# Substitutions in a minibinder against a VapC toxin

The target is a type II toxin-antitoxin system VapC family toxin from the PVC group.

Target sequence: MGTGVVLDTSYLITLANPARENHDIARRYWRHFMDSQTPVFLPTIVVSEFYVRQEIPPDILRCCVVLPFNWDDARKAAELGFDQLKSKTESRDALKDDVKIIAQAAVCGAGYLITDDVRTMYLSAEALRTAGKVQFAAIKLEGGFDRAAFEKGQGCFNGLLDETEAEGDV

Starting binder: MSERERLRRALLEAYMAKLREFASSPGPFSEEDKEAFRYLLRIMERLARELGAEPEEVFRYAKELFEEALER

Modelled complex:
Amino acid sequence: MGTGVVLDTSYLITLANPARENHDIARRYWRHFMDSQTPVFLPTIVVSEFYVRQEIPPDILRCCVVLPFNWDDARKAAELGFDQLKSKTESRDALKDDVKIIAQAAVCGAGYLITDDVRTMYLSAEALRTAGKVQFAAIKLEGGFDRAAFEKGQGCFNGLLDETEAEGDV
Amino acid sequence: MSERERLRRALLEAYMAKLREFASSPGPFSEEDKEAFRYLLRIMERLARELGAEPEEVFRYAKELFEEALER
Repeated sequence: MGTGVVLDTSYLITLANPARENHDIARRYWRHFMDSQTPVFLPTIVVSEFYVRQEIPPDILRCCVVLPFNWDDARKAAELGFDQLKSKTESRDALKDDVKIIAQAAVCGAGYLITDDVRTMYLSAEALRTAGKVQFAAIKLEGGFDRAAFEKGQGCFNGLLDETEAEGDV
Repeated sequence: MSERERLRRALLEAYMAKLREFASSPGPFSEEDKEAFRYLLRIMERLARELGAEPEEVFRYAKELFEEALER
């Protein structure tokens, strides 16, 4: 089981931009990461995409462990099957970078990847998780803050106690 | 040394480097900056505790470094 959260570009844009629809939700997750001492990982691919728009706010960047895209990440990205993922998304270029970020999250042993991009990043990461190819869970901002995604045993008030404990038992 | 222990040690070193960079930056420090500092303090202490590596000393070192930076 991994700890820590990998940020993608869409989450970072929403976190940094008060005009974004899910900004308050992104901030709520950020406060949770700080309060719970959750390691926060920032892939350099995300940095390159974000800096086209603006510099990362210093108070965010100071809390992040930066992840360079390295040999192990590249091999993992190839393993995850870029062409297979294309059949489930609309953009080959966007899918290609998404798979690299997913690979970094898998290789660094993160427990989570947080995104505001439901149509491509969230669906791609969850499809890979369901297929058993990655162990981390994706978090989307749409639908609000879900603290139970991070805190096992919070149980009864989040509905995650629902079904088959047998599958998540260990 | 196990892979998990090596990963955690690398992570602690990364946070320590972050703290040193932060403490070297020019002030004044905003409330957001102070929140970032408190996060760095606590996560370094947690990692040191998980490693069995003198968490109170790591916390004290980090706190003294930041307090010295605040005095500038």

All structures and outcomes here are computed rather than measured, so real binding may differ.

## Trial 1

The substitutions are S25->E, Y39->F and I43->V. Binder S25 grazes target R62, and I43 rests on target Q37 and P39. Y39 lies against target M34, Q37, T38 and C63, hydrogen bonding to the T38 backbone.

The variant is predicted to bind worse, so the starting binder remains the working design. E25 gains a salt bridge to target R62, F39 loses target T38, and V43 keeps the same neighbours. The lost bond or valine's smaller surface may outweigh the new charge pair.

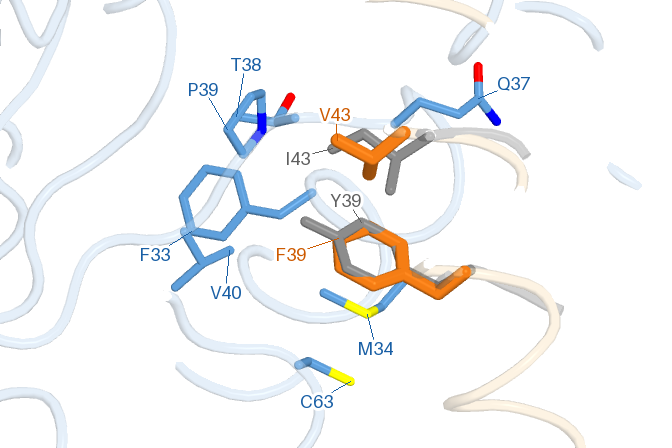
Y39->F and I43->V near target M34, Q37, T38 and P39, with old side chains gray, new ones orange and target residues blue. Each close-up shows one of several predicted models, with close polar atoms joined by dashes; the text goes by what most predictions agree on, which may be fewer bonds.

## Trial 2

Here I43->V, beside target Q37 and P39, accompanies R46->K. Binder R46 hydrogen bonds to the backbone of target Q37.

The pair is inferior by the score and is dropped. V43 loses target P39, and K46 bonds to the backbone of target S36 instead. Both side chains are smaller, so reduced reach could be responsible.

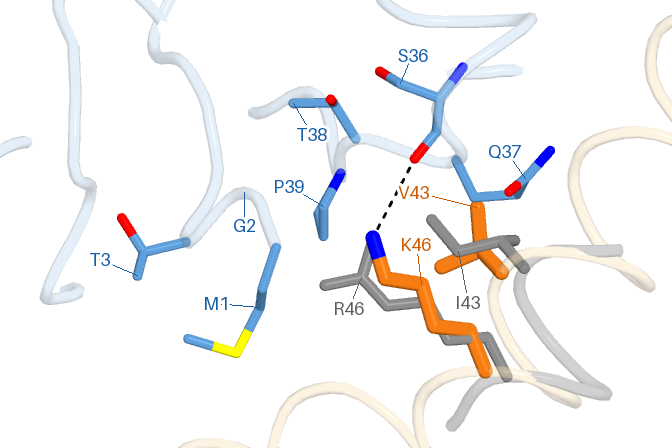
R46->K and I43->V beside target S36, Q37 and P39.

## Trial 3

E32->D shortens a side chain touching target D59, while Y39->Q replaces the ring lying among target M34, Q37, T38 and C63.

Predicted binding is far worse, and neither substitution is kept. The binder cannot be placed reliably, leaving its contacts unknown. Flexible, polar glutamine plausibly covers methionine and cysteine less well than an aromatic ring does.

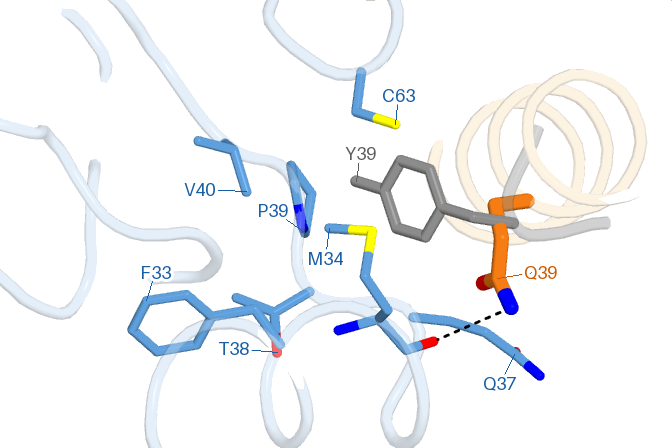
Y39->Q among target M34, Q37, T38 and C63.

## Trial 4

This trial combines R4->E, D33->E and L40->Q. Binder R4 and L40 only brush target M1 and R62, respectively, while D33 forms a salt bridge with target R62.

The result is far inferior by the score and is discarded, with no dependable binding geometry. Making L40 polar may disturb hydrophobic packing, though the charge reversal or the longer acid could also matter.

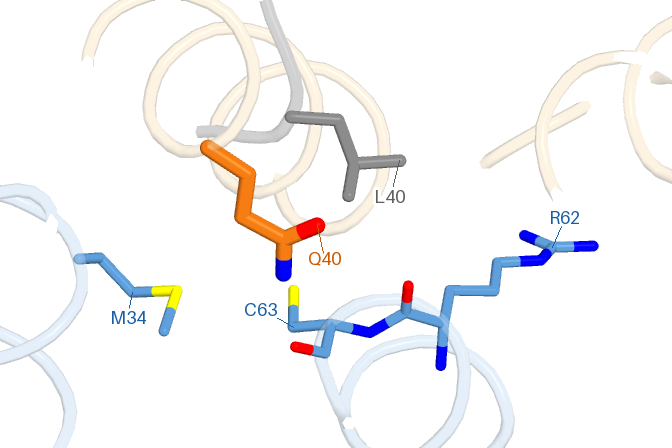
L40->Q, overlaid on the working design's pose, near target M34, R62 and C63.

## Trial 5

K18->L, Y39->F, M44->R and E67->R come together. Binder K18 hydrogen bonds to the backbones of target L61 and C64, and Y39 to that of target T38. M44 and E67 have no consistent target partner.

This variant is predicted to bind far worse and is set aside. Its placement is uncertain, but leucine and phenylalanine side chains cannot make those bonds, and arginine at 44 might unsettle the binder's own fold.

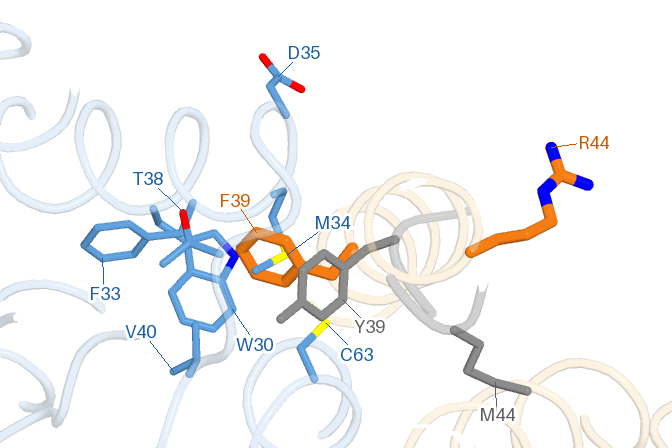
Y39->F and M44->R, overlaid on the working design's pose, near target M34, T38 and C63.

## Trial 6

The substitutions are Y15->E and E32->D. Binder Y15 covers target P39 and V65 and bonds to the target V40 backbone; E32 touches target D59.

By the score, the pair is far inferior, and the working design stands. No trustworthy complex emerges. Burying a charge against proline and valine is a likely cost, although E32->D may contribute.

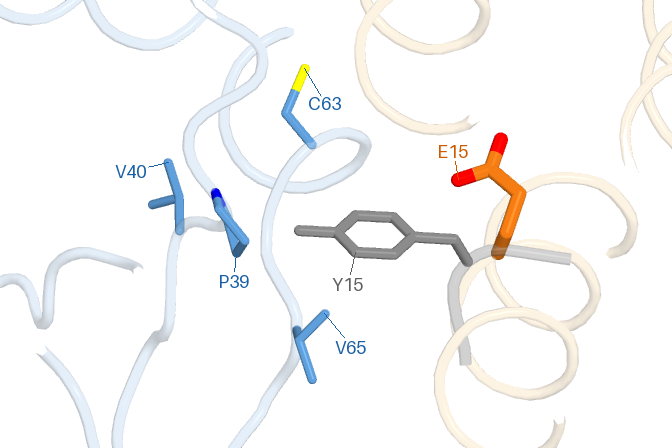
Y15->E, superimposed on the working design's pose, beside target P39, V40 and V65.

## Trial 7

L7->Y enlarges a residue that skims target C108. With it come R42->T and I43->L, where both old residues meet target Q37 and I43 also meets target P39.

The combination is predicted to bind worse and is not retained. Y7 bonds to the target V107 backbone and contacts target C108, C156 and F157, while T42 and L43 keep their neighbours. However, the binder shifts: Y15 loses its bond to target V40, and R46 trades its backbone bond for another to target Q37. Local gains may be offset by this repositioning.

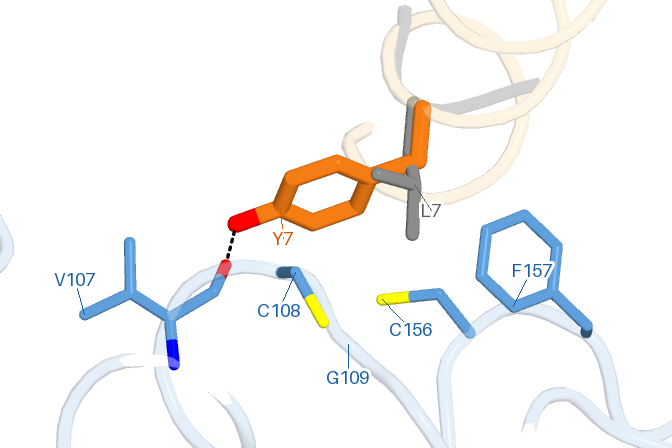
L7->Y near target V107, C108, C156 and F157, with the old binder overlaid on the new pose.

## Trial 8

Next are Y15->F, A36->D and R46->Q. Binder Y15 and R46 bond to the backbones of target V40 and Q37, respectively, and A36 lightly touches target D59 and C63.

Far inferior by the score, the variant is dropped without a credible pose. Aspartate at 36 could repel target D59, and both backbone bonds may be lost; these effects cannot be separated.

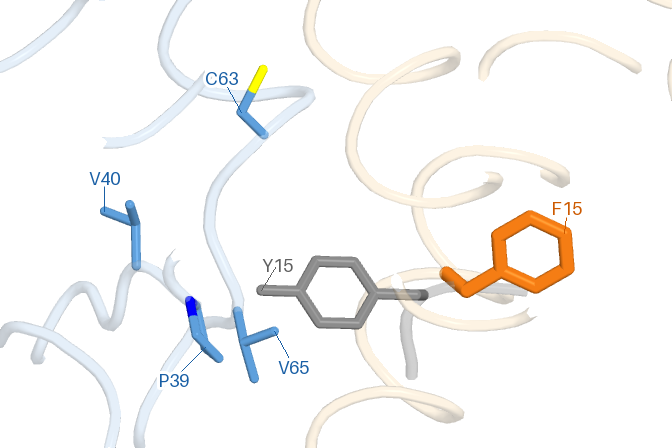
Y15->F, overlaid on the working design's pose, beside target P39, V40 and V65.

## Trial 9

This trial makes Y15->L, S25->E, Y39->F and R49->K. The binder's tyrosines bond to the backbones of target V40 and T38, S25 grazes target R62, and R49 has no stable target contact.

The variant is predicted to bind better and becomes the working design. In a shifted pose, L15 rests on target V65, E25 forms a salt bridge with target R62, and F39 covers target M34, Q37 and C63. Binder R4 and L7 settle against target E167 and C108, respectively.

Both tyrosine bonds thus appear dispensable here. Trial 1 also contains S25->E and Y39->F, so the difference presumably comes from Y15->L, R49->K or keeping I43.

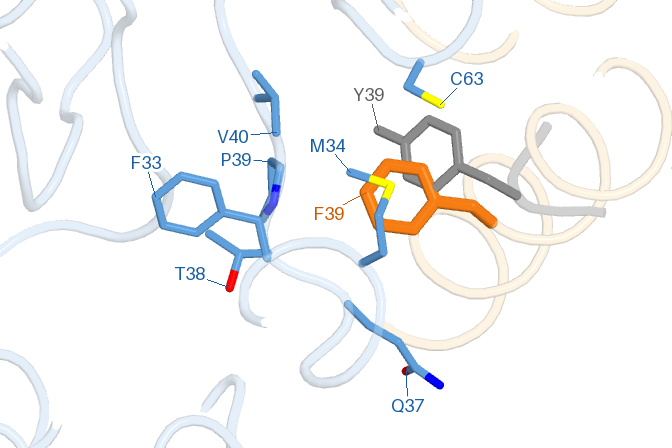
Y39->F among target M34, Q37, T38 and C63.

## Trial 10

A14->W and F39->W introduce tryptophans. Binder A14 just reaches target V65, while F39 lies against target M34, Q37 and C63.

Binding is predicted to be far worse, so both are rejected. No reliable arrangement is found, perhaps because one or both sites lack room for an indole ring.

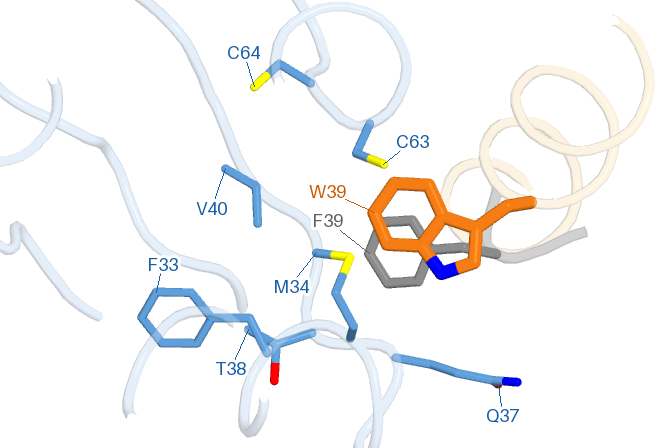
F39->W near target F33, M34, Q37 and C63.

## Trial 11

The substitutions are E5->F, E32->L and F39->L. Binder E5 and E32 make glancing contact with target E167 and D59, respectively; F39 occupies the patch around target M34.

The set is far inferior by the score and is abandoned, its geometry unresolved. Leucine may fill the patch less well than a flat ring, and the other hydrophobic replacements seem poorly matched to acidic neighbours.

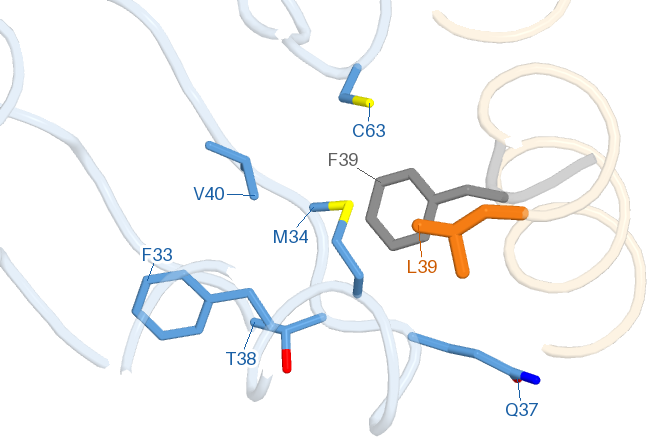
F39->L, superimposed on the working design's pose, near target M34, Q37 and C63.

## Trial 12

R8->L, F22->V and L47->I are tried together. Binder R8 forms a salt bridge with target E163, F22 leans on target R62, and L47 has no regular target partner.

Superior by the score, this becomes the working design. L8 meets target F157, I47 reaches target L160, and V22 stays on target R62, while R4 leaves target E167. New hydrophobic contact near the target's C terminus may more than repay the lost salt bridge.

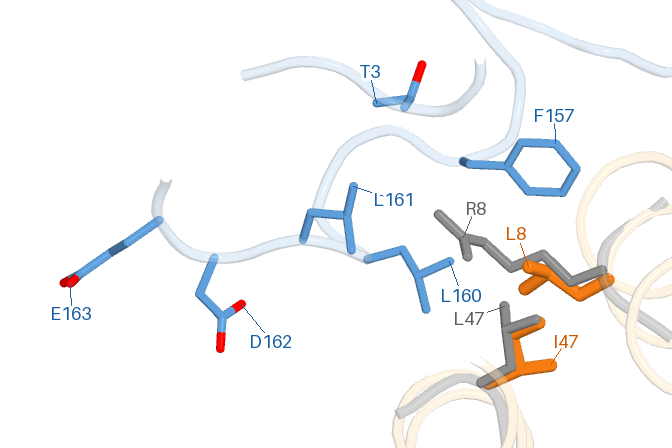
R8->L and L47->I near target F157, L160 and E163.

## Trial 13

Here the substitutions are R4->T, L11->F and V22->E. Binder R4 now bonds to the backbones of target C156 and N158, L11 nestles among target P39, F41 and F157, and V22 touches target R62.

The variant is predicted to bind far worse and is discarded. Without a dependable pose, crowding by phenylalanine and loss of arginine's bonds are only possible explanations.

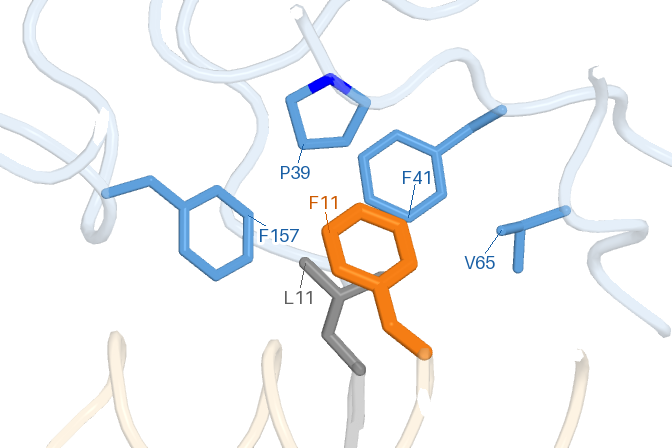
L11->F, overlaid on the working design's pose, among target P39, F41, V65 and F157.

## Trial 14

This trial combines L7->V, K18->M and F39->M. Binder L7 touches target C156, K18 bonds to the backbones of target L61 and C64, and F39 covers target M34, Q37 and C63.

By the score it is far inferior, and nothing carries forward. The contacts are uncertain, but methionine offers neither lysine's hydrogen bond donors nor phenylalanine's flat face, and either loss could matter.

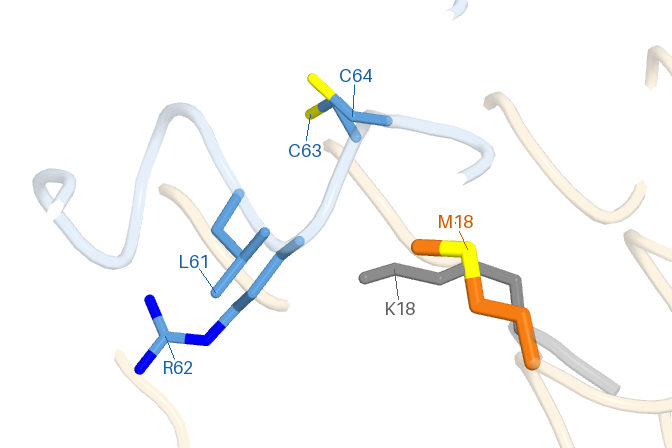
K18->M, overlaid on the working design's pose, beside target L61, R62 and C64.

## Trial 15

D33->I and A36->P alter binder residues that both lie against target R62, with D33 also forming a salt bridge to it.

The pair is predicted to bind better and enters the working design. I33 and P36 both contact target R62, and binder E25 adds packing to its own salt bridge there. Nonpolar side chains may suit arginine's long stem while E25 balances its charge, though neither substitution is tested alone.

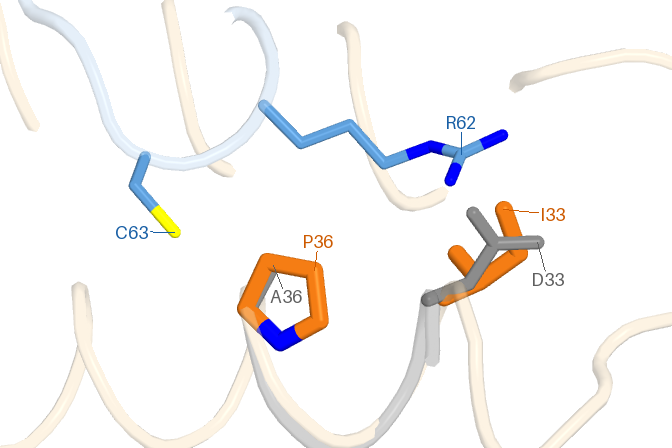
A36->P and D33->I beside target R62 and C63.

## Trial 16

The substitutions are L8->A, K18->R, R42->Y and E50->D. Binder L8 and E50 now touch target L160, R42 meets target Q37, and K18 retains its bonds to target L61 and C64.

Predicted binding is far worse, with no reliable placement, so the working design stays. Arginine's broad tip may not fit where lysine's does, and the shortened residues may fall short of target L160.

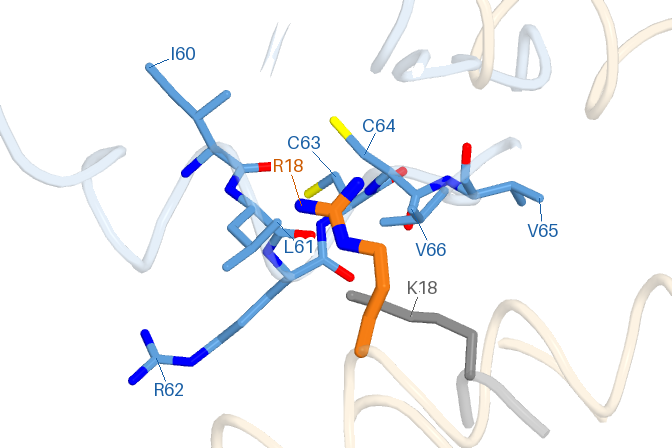
K18->R, superimposed on the working design's pose, near target L61, R62 and C64.

## What the predictions favor

The best design comes from trial 15 and is predicted to bind far better than the start. It carries the substitutions of trials 9, 12 and 15.

Final binder: MSERERLLRALLEALMAKLREVASEPGPFSEEIKEPFRFLLRIMERIAKELGAEPEEVFRYAKELFEEALER

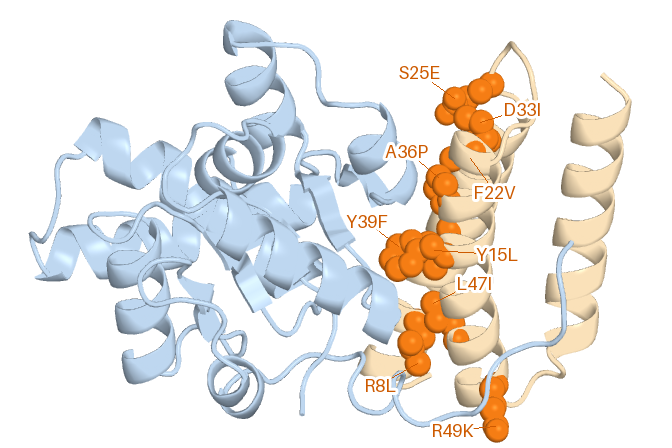
The final complex, with the target pale blue, the binder pale orange and side chains that differ from the start as orange spheres.

On the binder's first helix, the predictions favor leucines: L7 against target C108, L8 against target L160, L11 against target P39 and F41, and L15 against target V65. They also favor lysine at 18, donating hydrogen bonds to the backbones of target L61 and C64.

Around target R62, the preferred arrangement is an acid at binder position 25 with nonpolar V22, I33 and P36. Further along the second helix, F39 covers target M34, Q37 and C63, L40 meets target C63, and I43 spans target Q37 and P39. The binder's long R42 and R46 flank target Q37, with R46 hydrogen bonding to it and joining E50 against target L160.

The predictions disfavor variants that replace K18, enlarge positions 11 or 14, put acids at 15 or 36, make L40 polar, swap I43 for valine or leucine, or place glutamine, leucine, methionine or tryptophan at 39. Each of these substitutions comes with others, so its individual cost remains an inference.